Student: The target is a plastocyanin-like domain-containing protein from Actinomycetes: MGELTSIGYNGQPLRPPFRPVSPPEPVLVDLTALFPREPHRTGRYHPHGLQMHKVVNGTLSCWGLCEQGDWWGLVTYDISYGPKRKAVTHWVPAWTLKRT

The starting nanobody, numbered sequentially, is: QVQLVESGGGLVQPGGSLRLSCAASGFTISTYVLGWFRQDPGKEREFVAALNTIFGETAYADSVKGRFTISRDNAKNTLYLQMNNPKPEDTAVYYCARQRRPSQYLGIERFHYWGQGTQVTVSS

The two are predicted to dock like this:
Amino acid sequence: MGELTSIGYNGQPLRPPFRPVSPPEPVLVDLTALFPREPHRTGRYHPHGLQMHKVVNGTLSCWGLCEQGDWWGLVTYDISYGPKRKAVTHWVPAWTLKRT
Amino acid sequence: QVQLVESGGGLVQPGGSLRLSCAASGFTISTYVLGWFRQDPGKEREFVAALNTIFGETAYADSVKGRFTISRDNAKNTLYLQMNNPKPEDTAVYYCARQRRPSQYLGIERFHYWGQGTQVTVSS
Repeated sequence: MGELTSIGYNGQPLRPPFRPVSPPEPVLVDLTALFPREPHRTGRYHPHGLQMHKVVNGTLSCWGLCEQGDWWGLVTYDISYGPKRKAVTHWVPAWTLKRT
Repeated sequence: QVQLVESGGGLVQPGGSLRLSCAASGFTISTYVLGWFRQDPGKEREFVAALNTIFGETAYADSVKGRFTISRDNAKNTLYLQMNNPKPEDTAVYYCARQRRPSQYLGIERFHYWGQGTQVTVSS
């Protein structure tokens, strides 16, 4: 209880859990941070496999607080596999995002 | 390898001004919560100011509101504390800190990464 008051927004009520971003803004999503890969895997990479070892361009549509009070972003981005692309929309921790 | 390195401390006269800098490396200061704390010898570290870089929102301890301003320079990846009208009671070692994960809460337990500190002495 005491740590909430003197250190931050002293005595302020809990913030609403969602802060919409309108219009959605561009962001970089670090898939390597979000989905860490096992080291030392053997074998060739599949040429048409899901392209997960990269930073991708996406859009941010909302910021939200998780139950522990940490900020997350609701993002949409494409995952490529071979000639195809599929959109993914989900919440990710704020620290996996980079602005502009 | 998150590092925070404070500089700009020194001796300042009451009513003068001083600007502290905190150079950050190992991360970009664009989606984090950063802050300044201070400590007198033999006392606990005391919150001074915080900046939520996601929203540009700031918070200040009551004892420094209106006198100190927290800010940043994204190009230099640097956090600042502008100390105007310092008082003898502002004499302390000042620490730059970053939360592990950006949070709405500003309790000291949310700040995981710390600099080595810079001494500010306000002459009486």

Tutor: Every structure and outcome here is computed, and none is measured.

Student: True or false: S103T+Q104W is predicted to outperform the starting design.

Tutor: False, it does far worse. In CDR3, S103 and Q104 hydrogen-bond to the target's G69 backbone, and Q104 also bonds to R15 and rests against L65. The variant has no reliable pose, perhaps because tryptophan crowds this spot. The starting design remains the incumbent.

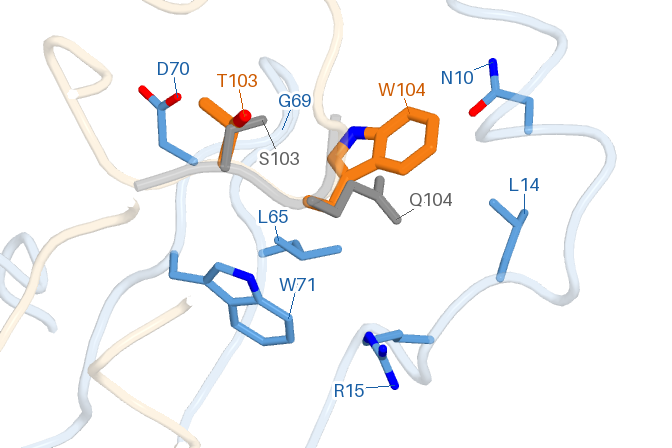
S103T+Q104W near target R15, L65 and G69, with old side chains gray, new ones orange and target residues blue. Here and below, any dashes link polar atoms that lie close in one sampled model; the text goes by what most predictions agree on, which may be fewer bonds.

Student: Is E57I+Y105F bad news for predicted binding?

Tutor: Yes, it is. E57 in CDR2 forms salt bridges with target R15 and R19, while Y105 lies against L14 and G69. The pose becomes uncertain. Isoleucine cannot pair with arginines, which makes it the likelier culprit.

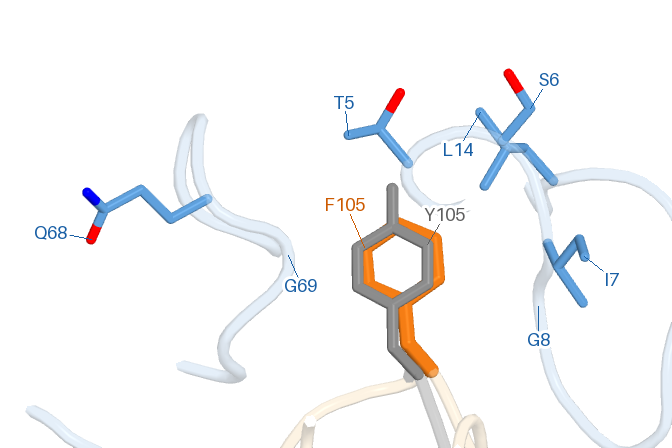
Y105F near target L14 and G69.

Student: What does N52L+I54L do to computed binding strength?

Tutor: It decreases. In CDR2, N52 only grazes target W71, but I54 fits against W63 and W71 and bonds through its backbone to R99. No dependable pose emerges, so the cause is unclear.

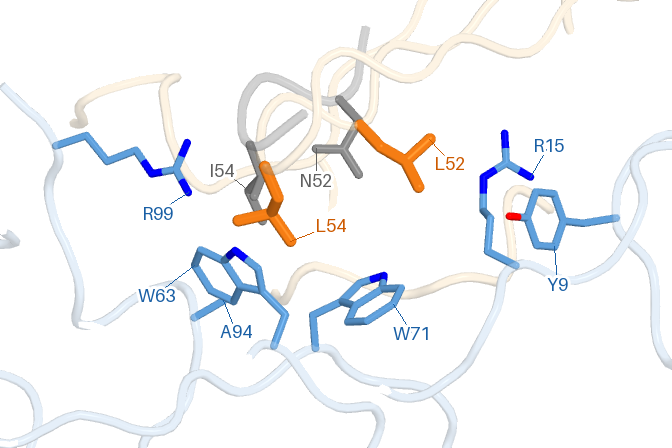
N52L+I54L near target W63, W71 and R99.

Student: True or false: N52S+I108L is expected to beat the incumbent.

Tutor: False, it underperforms, and its placement is uncertain. N52 hardly reaches target W71 and I108 in CDR3 has no lasting contact, so the contacts don't explain the loss.

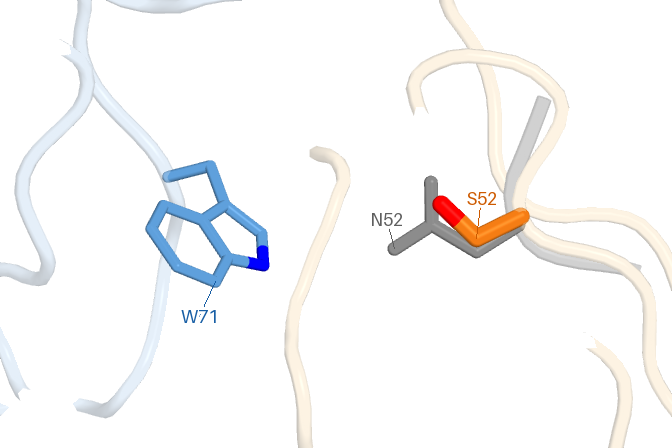
N52S beside target W71.

Student: Does Y32D+L106F hurt predicted binding?

Tutor: No, it helps greatly, and this variant becomes the incumbent. In CDR3, L106 only brushed target I7, G8 and Y9, whereas F106 packs against Q12 and bonds through its backbone to N10. In CDR1, D32 gives up the tyrosine's contact with target W95, but neighboring S30 and T31 gain hydrogen bonds to the backbones of R99 and A94. Either swap could be responsible.

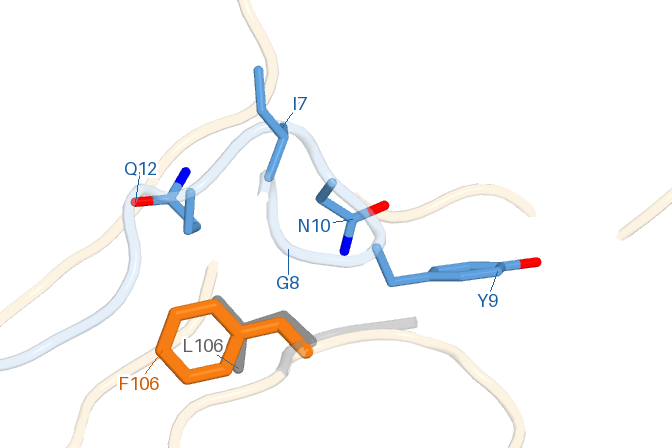
L106F near target Y9, N10 and Q12.

Student: How does F55Y+R100I affect modelled binding strength?

Tutor: It drops sharply. F55 in CDR2 nestles against target R19, W63 and W71. Tyrosine loses W63, although binder T31 picks it up. Position 100 in CDR3 skims target W95 either way. The added hydroxyl may fit poorly, or R100 may support its own loop.

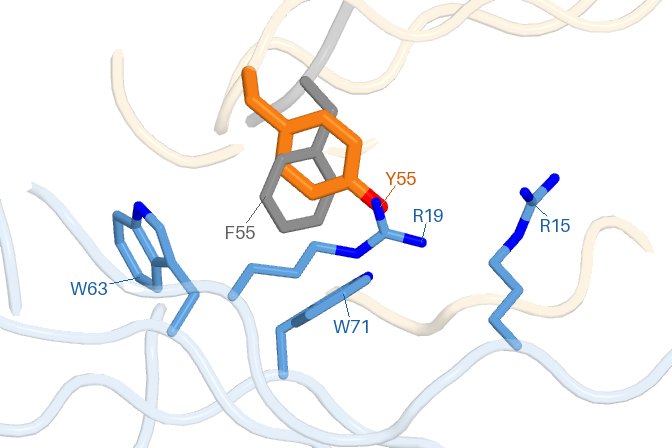
F55Y near target R19, W63 and W71.

Student: True or false: P102W+F106Q is predicted to outperform the incumbent.

Tutor: False, it falls far short, with no trustworthy pose. P102 in CDR3 shares a backbone hydrogen bond with target W71 and touches W95, while F106 meets N10 and Q12. Losing proline's rigidity or phenylalanine's ring could each be costly.

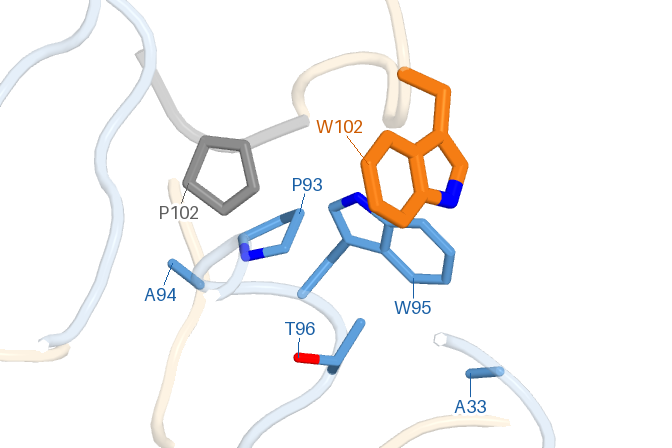
P102W near target A94 and W95, with the variant laid onto the earlier design's pose.

Student: Is S30D+T31I bad news for expected binding?

Tutor: No, it's good news, and both swaps join the incumbent. S30 had a hydrogen bond to the target's R99 backbone. D30 keeps it and adds packing, a bond from its own backbone and a salt bridge with that arginine. I31 trades threonine's bonds to target A94 and L97 for packing against W63, A94, L97, K98 and R99. Binder T53 also gains a backbone bond to R99. Charge pairing beside nonpolar packing seems to suit this patch.

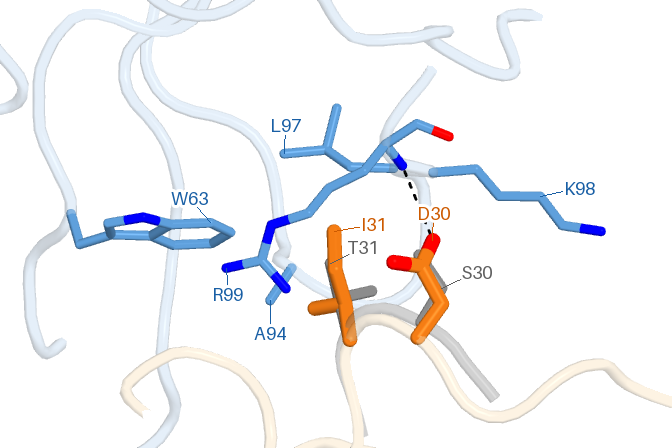
S30D+T31I near target W63, A94, L97 and R99.

Student: What is the predicted impact of P102I+Y105E?

Tutor: Binding weakens greatly. I102 packs against target W63, W71 and A94 but lacks proline's backbone bond to W71. E105 abandons the tyrosine's contacts, now G8, Y9 and G69. The binder shifts, breaking D30's salt bridge to R99 and R110's bond to Q68. Proline may be holding the loop in register.

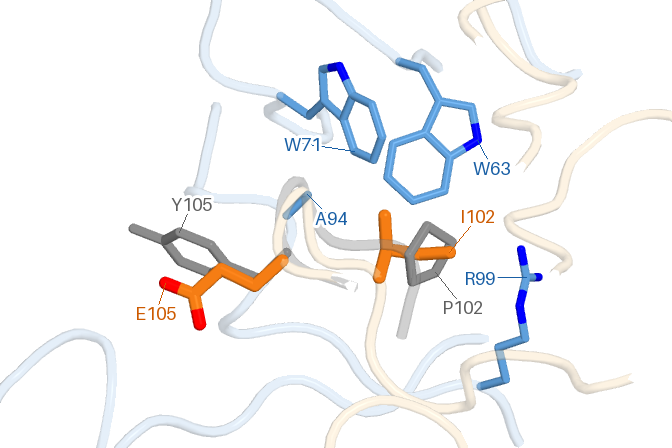
P102I+Y105E with target W63, W71 and A94, the old binder laid onto the new pose.

Student: True or false: T53G+Q104A should beat the incumbent in the predictions.

Tutor: False, it does worse. G53 in CDR2 keeps the backbone bond to target R99. A104 keeps L65 and G69 and touches W71, but loses R15. Binder D30 also loses a bond to R99, and I31 its contact with K98, so glycine's flexibility may be unsettling that patch.

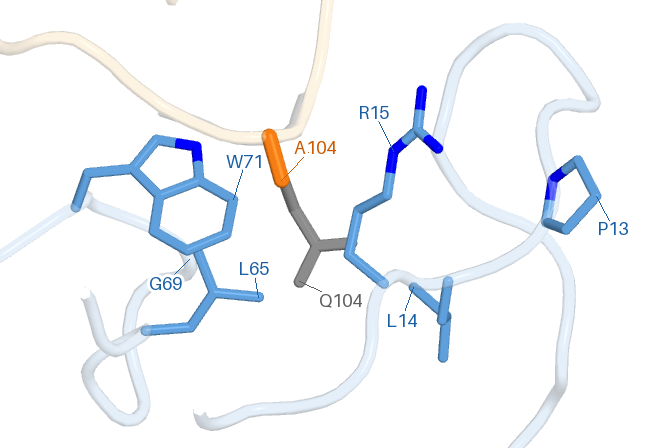
Q104A near target R15, L65, G69 and W71.

Student: Does D30S+F106I harm computed binding?

Tutor: Yes, it does. S30 retains only a backbone bond to target R99, with no salt bridge, and I106 loses the ring's contact with Q12. Both losses plausibly contribute.

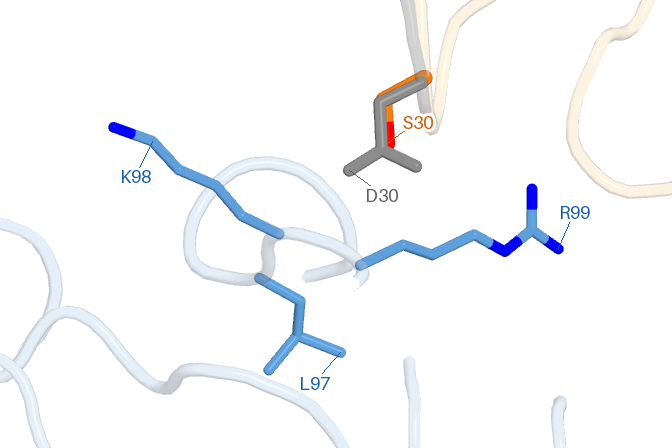
D30S near target K98 and R99.

Student: What happens to predicted binding strength with R101D+S103R?

Tutor: It falls steeply. In CDR3, R101 lay against target W95 and S103 bonded to G69. The binder now sits differently, with D101 at K98 and R99, and R103 on W95. The altered charges and bulk probably disfavor the original arrangement.

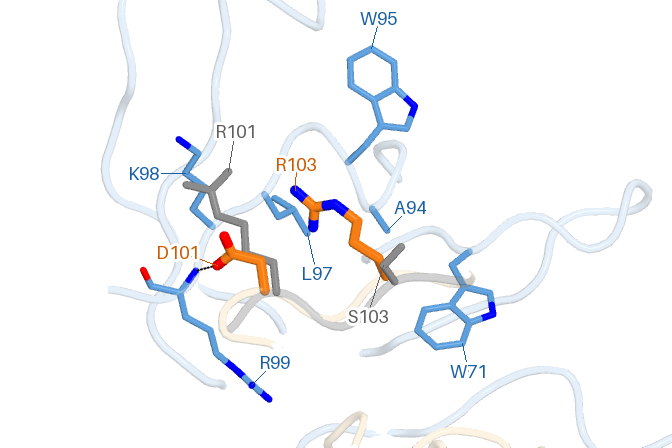
R101D+S103R with target W95, K98 and R99, the old binder laid onto the new pose.

Student: True or false: Y105K+E109V is expected to outperform the incumbent.

Tutor: False, they roughly tie, and the incumbent stays. Y105 packed against target G8, Y9 and G69, and E109, also in CDR3, against Y9. Neither replacement holds a contact, suggesting this edge of the interface contributes little.

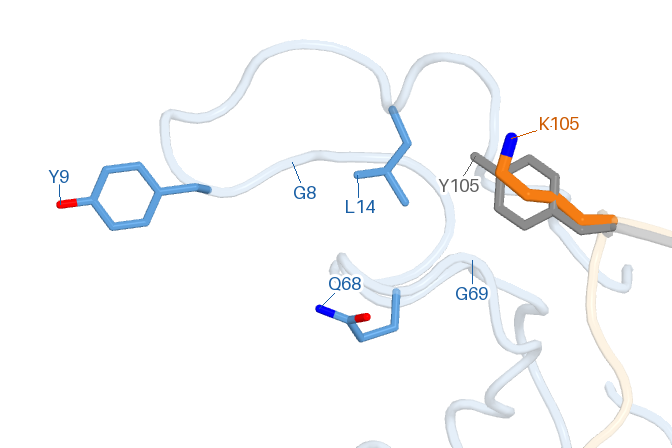
Y105K near target G8, Y9 and G69.

Student: Is F55N+R110K bad news for modelled binding?

Tutor: Yes. N55 loses target W63 and only grazes R19 and W71. R110 in CDR3 bonded to the target's Q68 backbone and paired with D70, and lysine keeps neither interaction despite its positive charge. Arginine's reach and shape may matter. Binder P102 gains packing on W71, apparently too little to compensate.

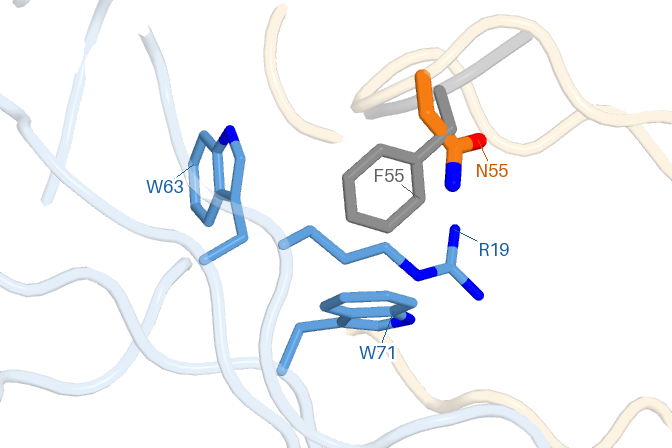
F55N near target R19, W63 and W71.

Student: How does Q104T+G107R change expected binding strength?

Tutor: It is about the same, so neither swap is kept. T104 loses target R15 but retains L65 and the G69 backbone bond. In CDR3, G107 only brushed target N10, while R107 bonds to and packs against Y9. Binder S103 exchanges its G69 bond for contact with D70. Gains and losses may cancel.

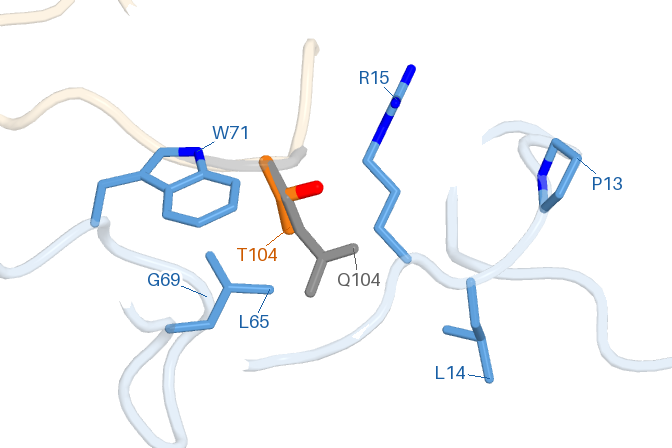
Q104T near target R15, L65 and G69.

Student: True or false: D30W+T53Q is predicted to beat the incumbent.

Tutor: False, it does much worse. W30 spreads over target V27, W63, K98 and R99, but forfeits the salt bridge and hydrogen bonds. Q53 loses R99, and as the pose shifts, binder I31 and I54 lose it too. Added bulk seems a poor substitute for that network.

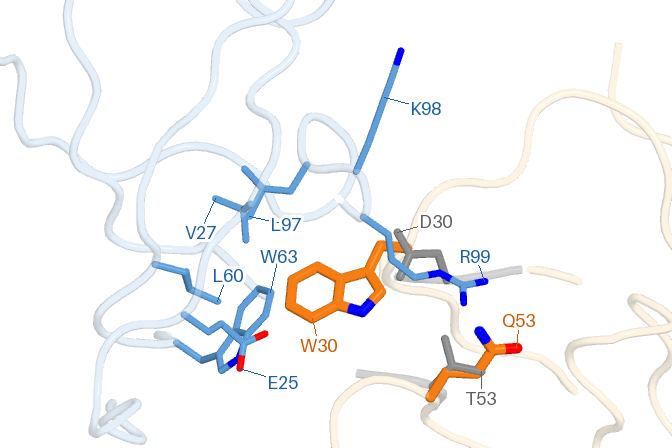
D30W+T53Q near target V27, W63, K98 and R99.

Student: Does F55R+A59L hurt predicted binding?

Tutor: Yes, badly. R55 still touches target R19 and W71 but loses W63 and puts positive charge beside R19, whose salt bridge with binder E57 disappears. Position 59 in CDR2 stays marginal, brushing target Y9 and N10 instead of Q12. Repulsion is the likely explanation.

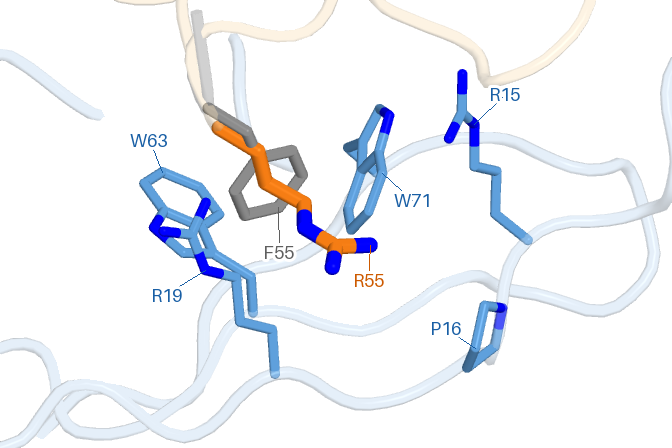
F55R near target R15, R19, W63 and W71.

Student: Which design comes out best overall?

Tutor: The one carrying S30D+T31I+Y32D+L106F. It has a confidently modelled interface and is predicted to bind far better than the start: QVQLVESGGGLVQPGGSLRLSCAASGFTIDIDVLGWFRQDPGKEREFVAALNTIFGETAYADSVKGRFTISRDNAKNTLYLQMNNPKPEDTAVYYCARQRRPSQYFGIERFHYWGQGTQVTVSS

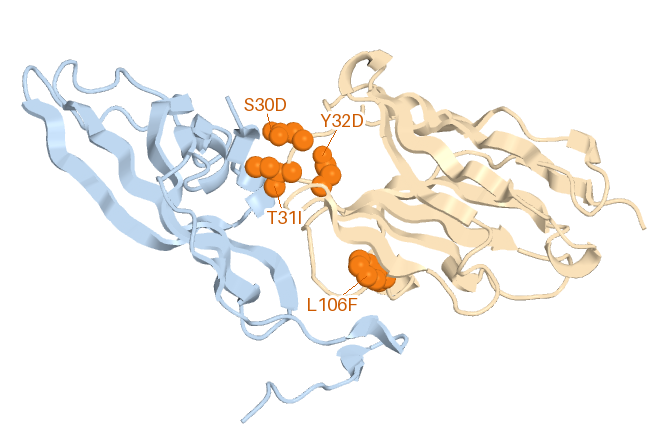
The whole final complex, with the target pale blue, the binder pale orange and side chains changed from the start as orange spheres.

Student: What does this target want from a binder?

Tutor: Swaps came in pairs, so individual roles are inferred. The predictions favor aspartate at binder position 30 to pair with target R99, and isoleucine at 31 against W63, A94 and L97. In CDR2, they favor T53's backbone bond to R99, nonpolar I54 and F55 against the two tryptophans, W63 and W71, and acidic E57 facing R15 and R19.

In CDR3, they favor R101 on target W95, rigid P102 and small S103 along the backbones of W71 and G69, a phenyl ring at 106 against Q12, and R110 paired with D70. Position 104 tolerates threonine, at least alongside R107, while 105 and 109 appear able to give up their contacts.

The predictions argue against tryptophan at binder positions 30, 102 or 104, positive charge beside target R19, and extra packing bought at the cost of salt bridges or backbone hydrogen bonds.